Side-chain swaps in a minibinder against an Actinomycetes phosphoribosyltransferase

The starting design is a 71-residue minibinder that lays its second strand alongside a strand of the target, a phosphoribosyltransferase from Actinomycetes. All structures and binding effects here are model predictions, so experiments might show something different.

Target sequence: MRSRERAWRDRREAGEQLGAAVQEQLGDVGDVLVLGLPRGGVTVAAPVAAALGGELDVLVVRKVGVPWQPELALGAVTTSGHRVINGEVARRIRLRPDEVETVFRNAQDAARDRERLLRGDRPPLRLAGRTVVLVDDGIATGATMRAAAELLATAEPAPHSVVVAVPVGPQDTVDELAAVVDAVVVLRIPVTFNAVGEWYDDFTQVEDADVRALLTP

Starting binder: VSEEDKEELFVRVNVYFPEDGLGYSVVKLAKVTNLAKAREELREKAEEAVRFSREWAKKRGKEVEITVEYI

A model of the two together, with the target as the first chain:
Amino acid sequence: MRSRERAWRDRREAGEQLGAAVQEQLGDVGDVLVLGLPRGGVTVAAPVAAALGGELDVLVVRKVGVPWQPELALGAVTTSGHRVINGEVARRIRLRPDEVETVFRNAQDAARDRERLLRGDRPPLRLAGRTVVLVDDGIATGATMRAAAELLATAEPAPHSVVVAVPVGPQDTVDELAAVVDAVVVLRIPVTFNAVGEWYDDFTQVEDADVRALLTP
Amino acid sequence: VSEEDKEELFVRVNVYFPEDGLGYSVVKLAKVTNLAKAREELREKAEEAVRFSREWAKKRGKEVEITVEYI
């Protein structure tokens, strides 16, 4: 392995390389849905979808933290109201059922507002029976990706399979994700990892309009 | 921490193309009730990934280096 690991010029270049890797490992599969995590993940997901001949879309999830300790994950929710709840955390913090419901409903409302901004009037995501490839521009702690992966893995009706694909992430996070999905494809697992943006020459913030443009034919 | 009635074993297949300076890793899990079956499943998954990468490289006339790690 080269001693100086090559940074990508930008998310598009990383997505092109990632798409080649995913295509190689998946082969010729039908009915592929490639989901980017907003915002930067959609930019990476676009060339992945192109490589697979698959549909491109965005997945909006909202992490739910404990109100007084937001870094402690209580769960996650999608726009449709599908949720995963960390039962051990919920019991430890002693939230009443109505308090839990309120926190998750508020998160669902935020996710719906976000989805409207990014997806407009696109029809609801259809997951059933499809090979779903979940993409971000990299993973640091992996909290959002893990929440998204868990929501997909527990969806009903279920996708055929769920694959996580990212250009870069630390080994422990990659391994944790592999326990939730069918495979994790990653271009780089560096020994030392500080931040996703350090792997890109251009890591300019992706805007909502950029996401909308990628989703519009 | 894995549960007593379930073994979680991972395999990492690393694929590297020295001529391009590019590579990737695929990480997969086996969830089975006994260790021997989990190891067999992971070997099969690893062999499939290795085969795909070698065929891809062969089609393109590229050198490929593949390593397999069981975690």

Binder Ser25 and Val27 pair with target Val186 and Val184 through backbone hydrogen bonds. On one side, binder Tyr24, Ser53 and Trp56 meet the target helix carrying Glu24 and Gln25. On the other, the binder's first strand faces the target helix spanning Gln171 to Val180. Each swap changes a binder residue in the current lead, the best design so far.

Binder Ser25 pairs with target Val186 through its backbone. Would the Ser25Arg design bind better or worse than the starting one?

Result: Worse, by prediction. The model cannot place the binder reliably, so no contacts explain the loss.

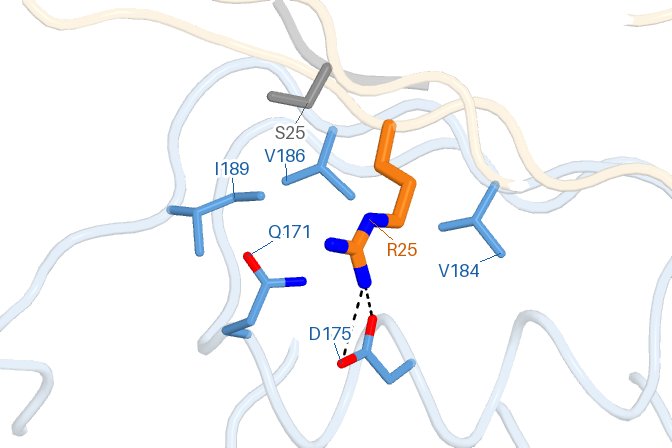
Ser25Arg near target Val186 and Ile189, with the old side chain gray, the new one orange and target residues blue. Only one of the repeated predictions is pictured each time, with dashes for its possible hydrogen bonds; the discussion ignores those that don't recur across predictions.

Ile71, at the binder's tail, just grazes target Gln171 and Asp175. Does Ile71Leu strengthen the binder's hold?

Result: No, predicted binding stays roughly where it was. Leucine only brushes Asp175, so this position probably contributes little. Isoleucine stays.

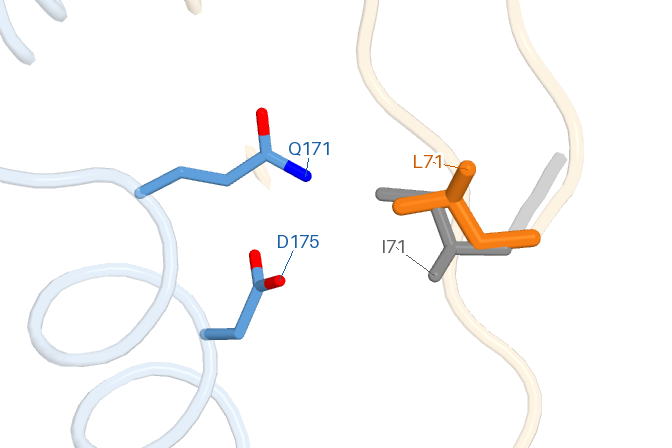
Ile71Leu beside target Gln171 and Asp175.

Ala49, in the binder's first helix, makes faint contact with target Gln25. What is Ala49His likely to do to binding?

Result: Likely diminish it. No dependable bound arrangement emerges, perhaps because a ring needs more room than alanine's methyl group.

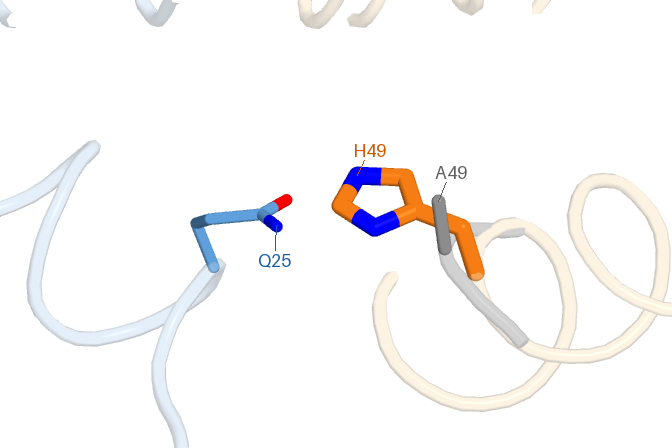
Ala49His beside target Gln25.

Binder Tyr24, on the second strand, rests against target Ala21, Glu24, Gln25 and Leu187, hydrogen bonding to Glu24 and Gln25. Is Tyr24His worse at binding than the current lead?

Result: Yes, it is predicted to be worse, and its placement is uncertain. The smaller, more polar ring may cover this patch poorly.

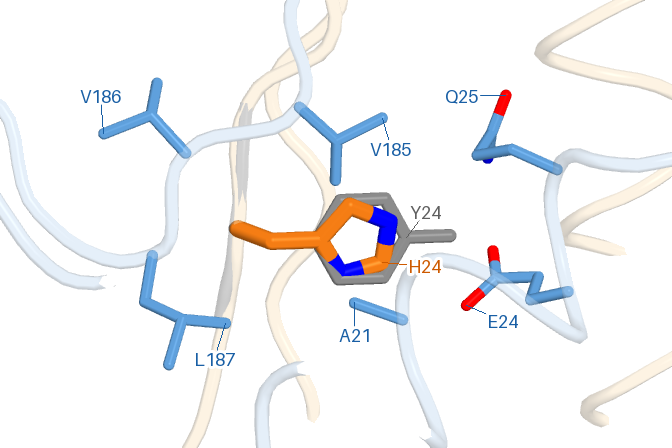
Tyr24His among target Ala21, Glu24, Gln25 and Leu187.

Phe10, on the binder's first strand, lies against target Asp175, Ala178 and Ala179. Would Phe10Leu bind better or worse than the current lead?

Result: Far better in the model, and it becomes the lead. Leucine keeps only the Asp175 contact. Since it touches less, the gain may come from a smaller side chain letting the binder settle against the helix.

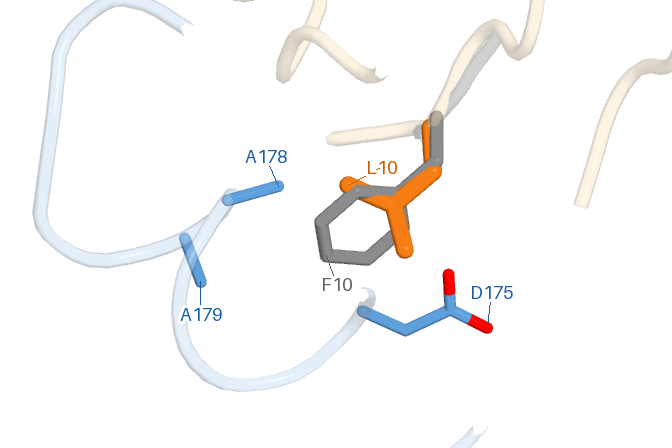
Phe10Leu facing target Asp175, Ala178 and Ala179.

Binder Leu10 now sits against target Asp175. Does Leu10Tyr tighten the hold?

Result: No, predicted binding gets far weaker, with no trustworthy complex. Both aromatic residues trail leucine, suggesting that a bulky, rigid ring fits badly here.

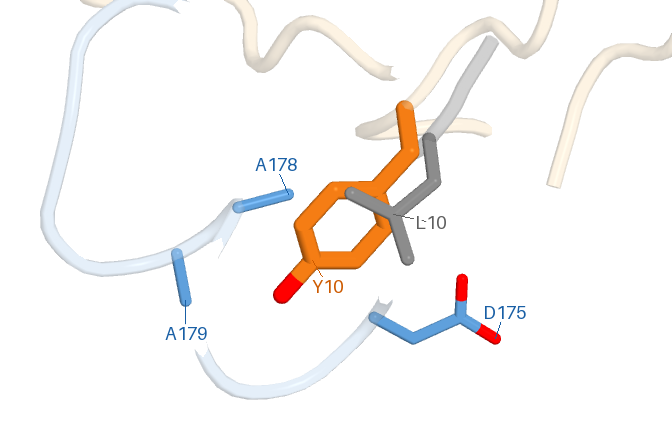
Leu10Tyr facing target Asp175, Ala178 and Ala179.

In the Leu10 lead, binder Ser25 still pairs with target Val186. How is Ser25Val likely to affect binding?

Result: It is expected to diminish it greatly. Valine usually suits strands, and without a reliable placement the loss goes unexplained.

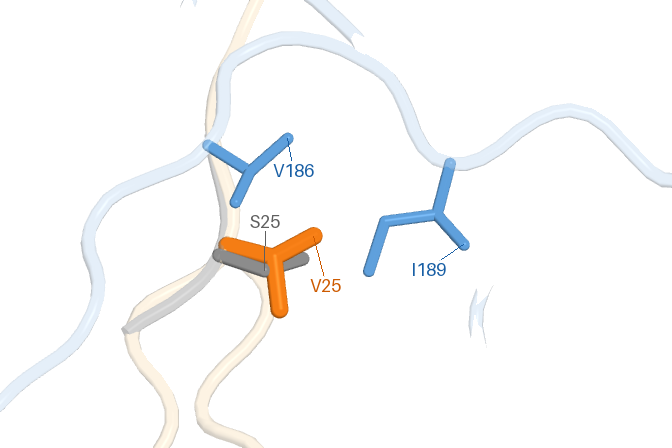
Ser25Val near target Val186 and Ile189.

Next along the strand, binder Val26 leans on target Gln25. Is Val26Leu a poorer binder than the current lead?

Result: Yes, it is computed to be far poorer, and the model settles on no clear arrangement. The longer side chain may crowd the space beside the paired strands.

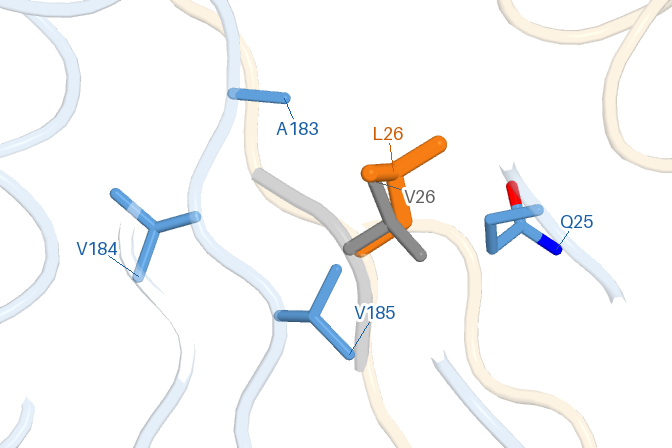
Val26Leu near target Gln25, Ala183 and Val185.

Leu29, farther along the binder's second strand, contacts target Ala179. Would Leu29Lys bind better or worse than the current lead?

Result: Far better, by prediction, and the swap is kept. Lysine still contacts Ala179. Elsewhere, binder Glu8 now meets Ala179 and the backbone of binder Ala49 hydrogen bonds to target Gln25, while binder Val27 loses touch with target Val174. These scattered changes suggest that the binder reseats itself, perhaps because a flexible, charged side chain suits the end of the target helix.

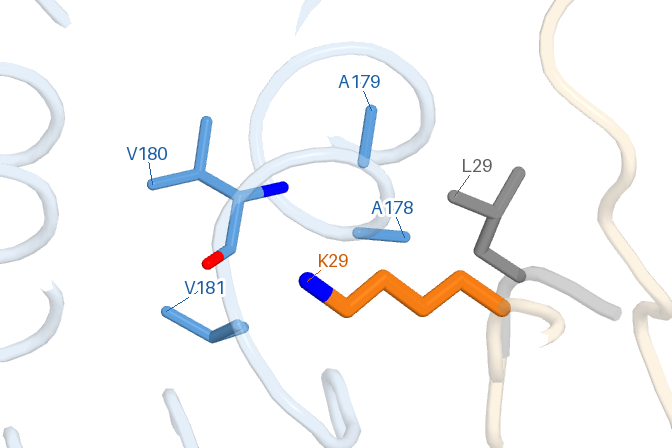
Leu29Lys beside target Ala179, Val180 and Val181.

Glu8, on the binder's first strand, now rests on target Ala179. Does Glu8Tyr strengthen binding?

Result: Yes, modelled binding is stronger, and this design takes the lead. Tyrosine only skims Ala179, but binder Lys29 gains a hydrogen bond to the backbone of target Val181. The benefit may be indirect, with removal of a nearby negative charge freeing the lysine to face the target.

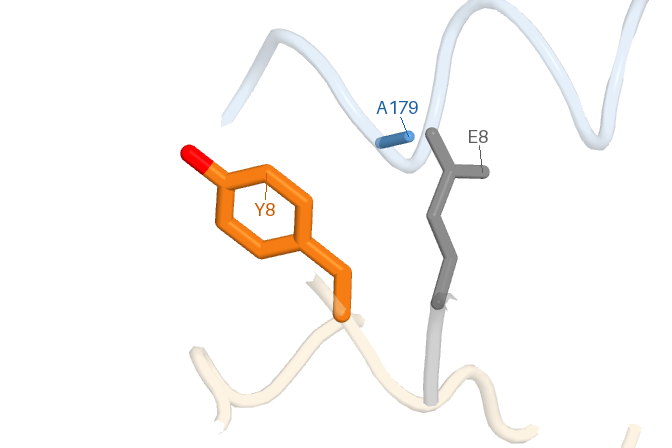
Glu8Tyr beside target Ala179.

Binder Lys29 hydrogen bonds to the backbone of target Ala179, Val180 and Val181, and lies against Ala179 and Val181. What is Lys29Arg likely to do?

Result: Likely nothing much, so lysine stays. Arginine keeps these contacts and adds a salt bridge to target Asp182. Donating hydrogen bonds to the backbone, which both residues do, may matter more than the extra charge pair.

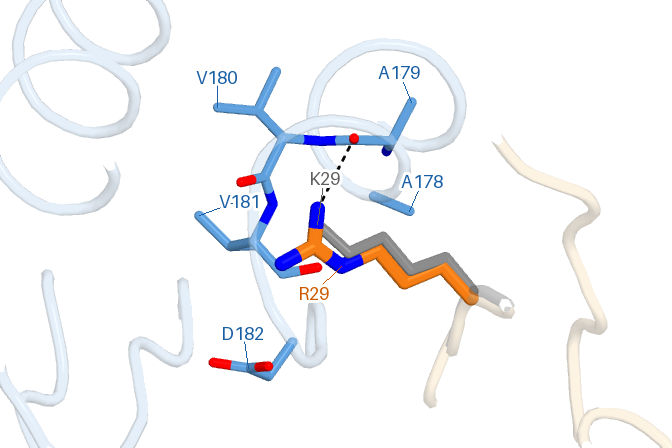
Lys29Arg beside target Ala179, Val180, Val181 and Asp182.

Binder Val26 now touches both Gln25 and Val185 of the target. Is Val26Phe worse at binding than the current lead?

Result: Yes, the prediction is worse, although the ring keeps both contacts and reaches target Ala183. As with leucine, the extra bulk may disturb the fit.

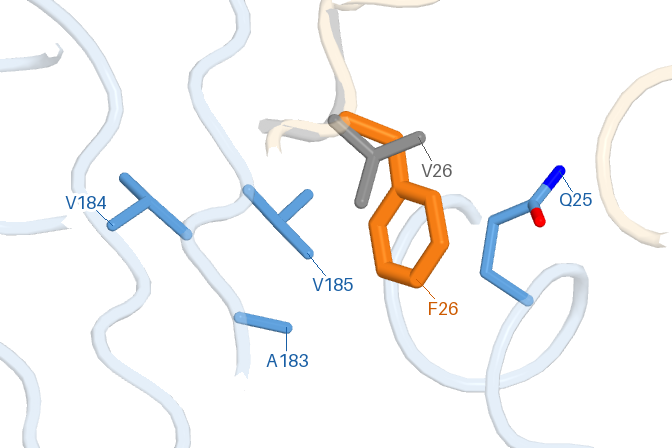
Val26Phe near target Gln25, Ala183 and Val185.

Binder Ser25 retains its backbone bond to target Val186. Would Ser25Phe bind better or worse than the current lead?

Result: Neither; predicted binding is about the same, and serine stays. Phenylalanine preserves the pairing and presses against target Val186 and Ile189, while binder Lys29 loses its hydrogen bond to target Ala179. The changes may offset each other.

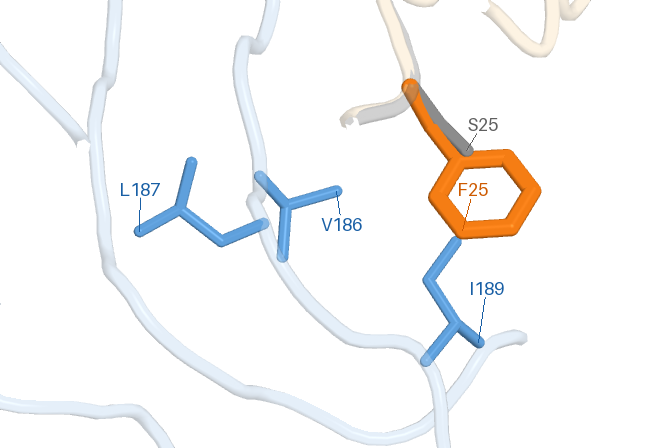
Ser25Phe near target Val186, Leu187 and Ile189.

Does Ser25Thr, at the same position opposite target Val186, strengthen the hold?

Result: No, computed binding hardly moves, and the lead is unchanged. Threonine keeps the backbone bond and adds contact with target Ile189. Neither size nor branching alone explains why threonine and phenylalanine are tolerated while valine and arginine lose ground. Those two appear in earlier leads, so the surrounding sequence may matter.

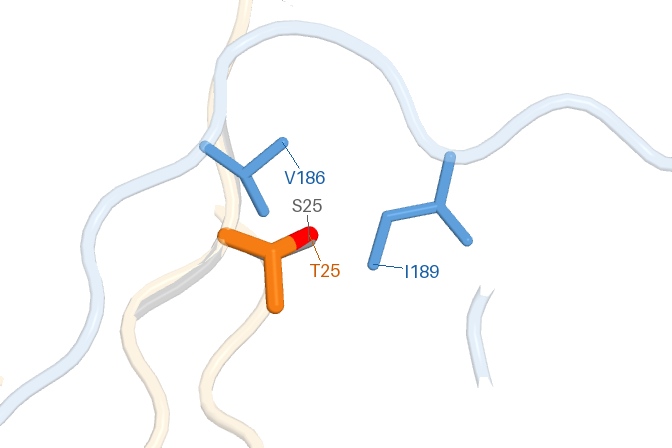
Ser25Thr near target Val186 and Ile189.

Binder Tyr24 still covers target Ala21, Glu24, Gln25 and Leu187, with hydrogen bonds to Glu24 and Gln25. What is Tyr24Phe likely to do to binding?

Result: Little change is expected, and tyrosine stays. Phenylalanine keeps the packing without the hydrogen bonds, and binder Lys29 no longer packs against target Val181. Taken with the histidine design, this suggests that the six-membered ring matters more than the hydroxyl.

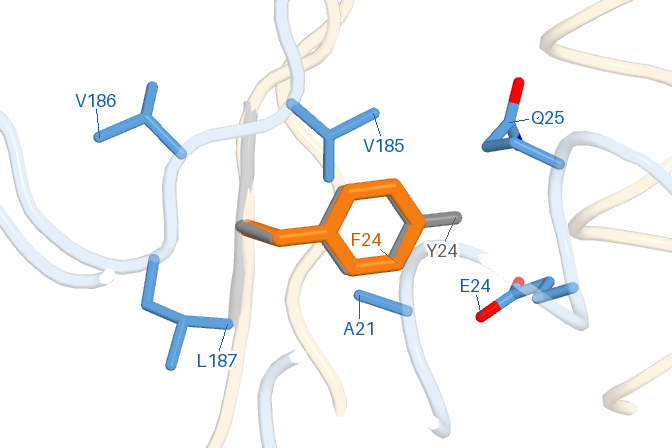
Tyr24Phe among target Ala21, Glu24, Gln25 and Leu187.

The best design overall is Glu8Tyr/Phe10Leu/Leu29Lys, predicted to bind far better than the start and with a confidently modelled interface.

Final binder: VSEEDKEYLLVRVNVYFPEDGLGYSVVKKAKVTNLAKAREELREKAEEAVRFSREWAKKRGKEVEITVEYI

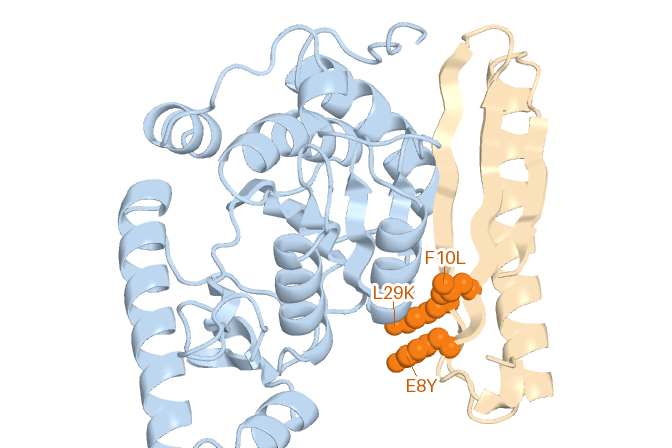
The final complex, with the target pale blue, the binder pale orange and the Glu8Tyr/Phe10Leu/Leu29Lys side chains as orange spheres.

Against this target, the predictions favor a binder strand whose positions 25 and 27 pair with the backbone of target Val186 and Val184. Toward target Glu24 and Gln25, they favor tyrosine or phenylalanine at binder position 24 and a compact valine at 26, with binder Ala49, Phe52, Ser53 and Trp56 adding contacts. Along the other target helix, they favor leucine at binder position 10 and tyrosine over glutamate at 8, while binder Arg12 forms a salt bridge with target Asp175. Lysine or arginine at binder position 29 supplies hydrogen bonds to the target backbone where that helix ends.

Serine, threonine and phenylalanine fare comparably at binder position 25. The predictions argue against aromatic rings at 10, larger side chains at 26, histidine at 24 or 49 and, at least in the earlier leads, arginine or valine at 25.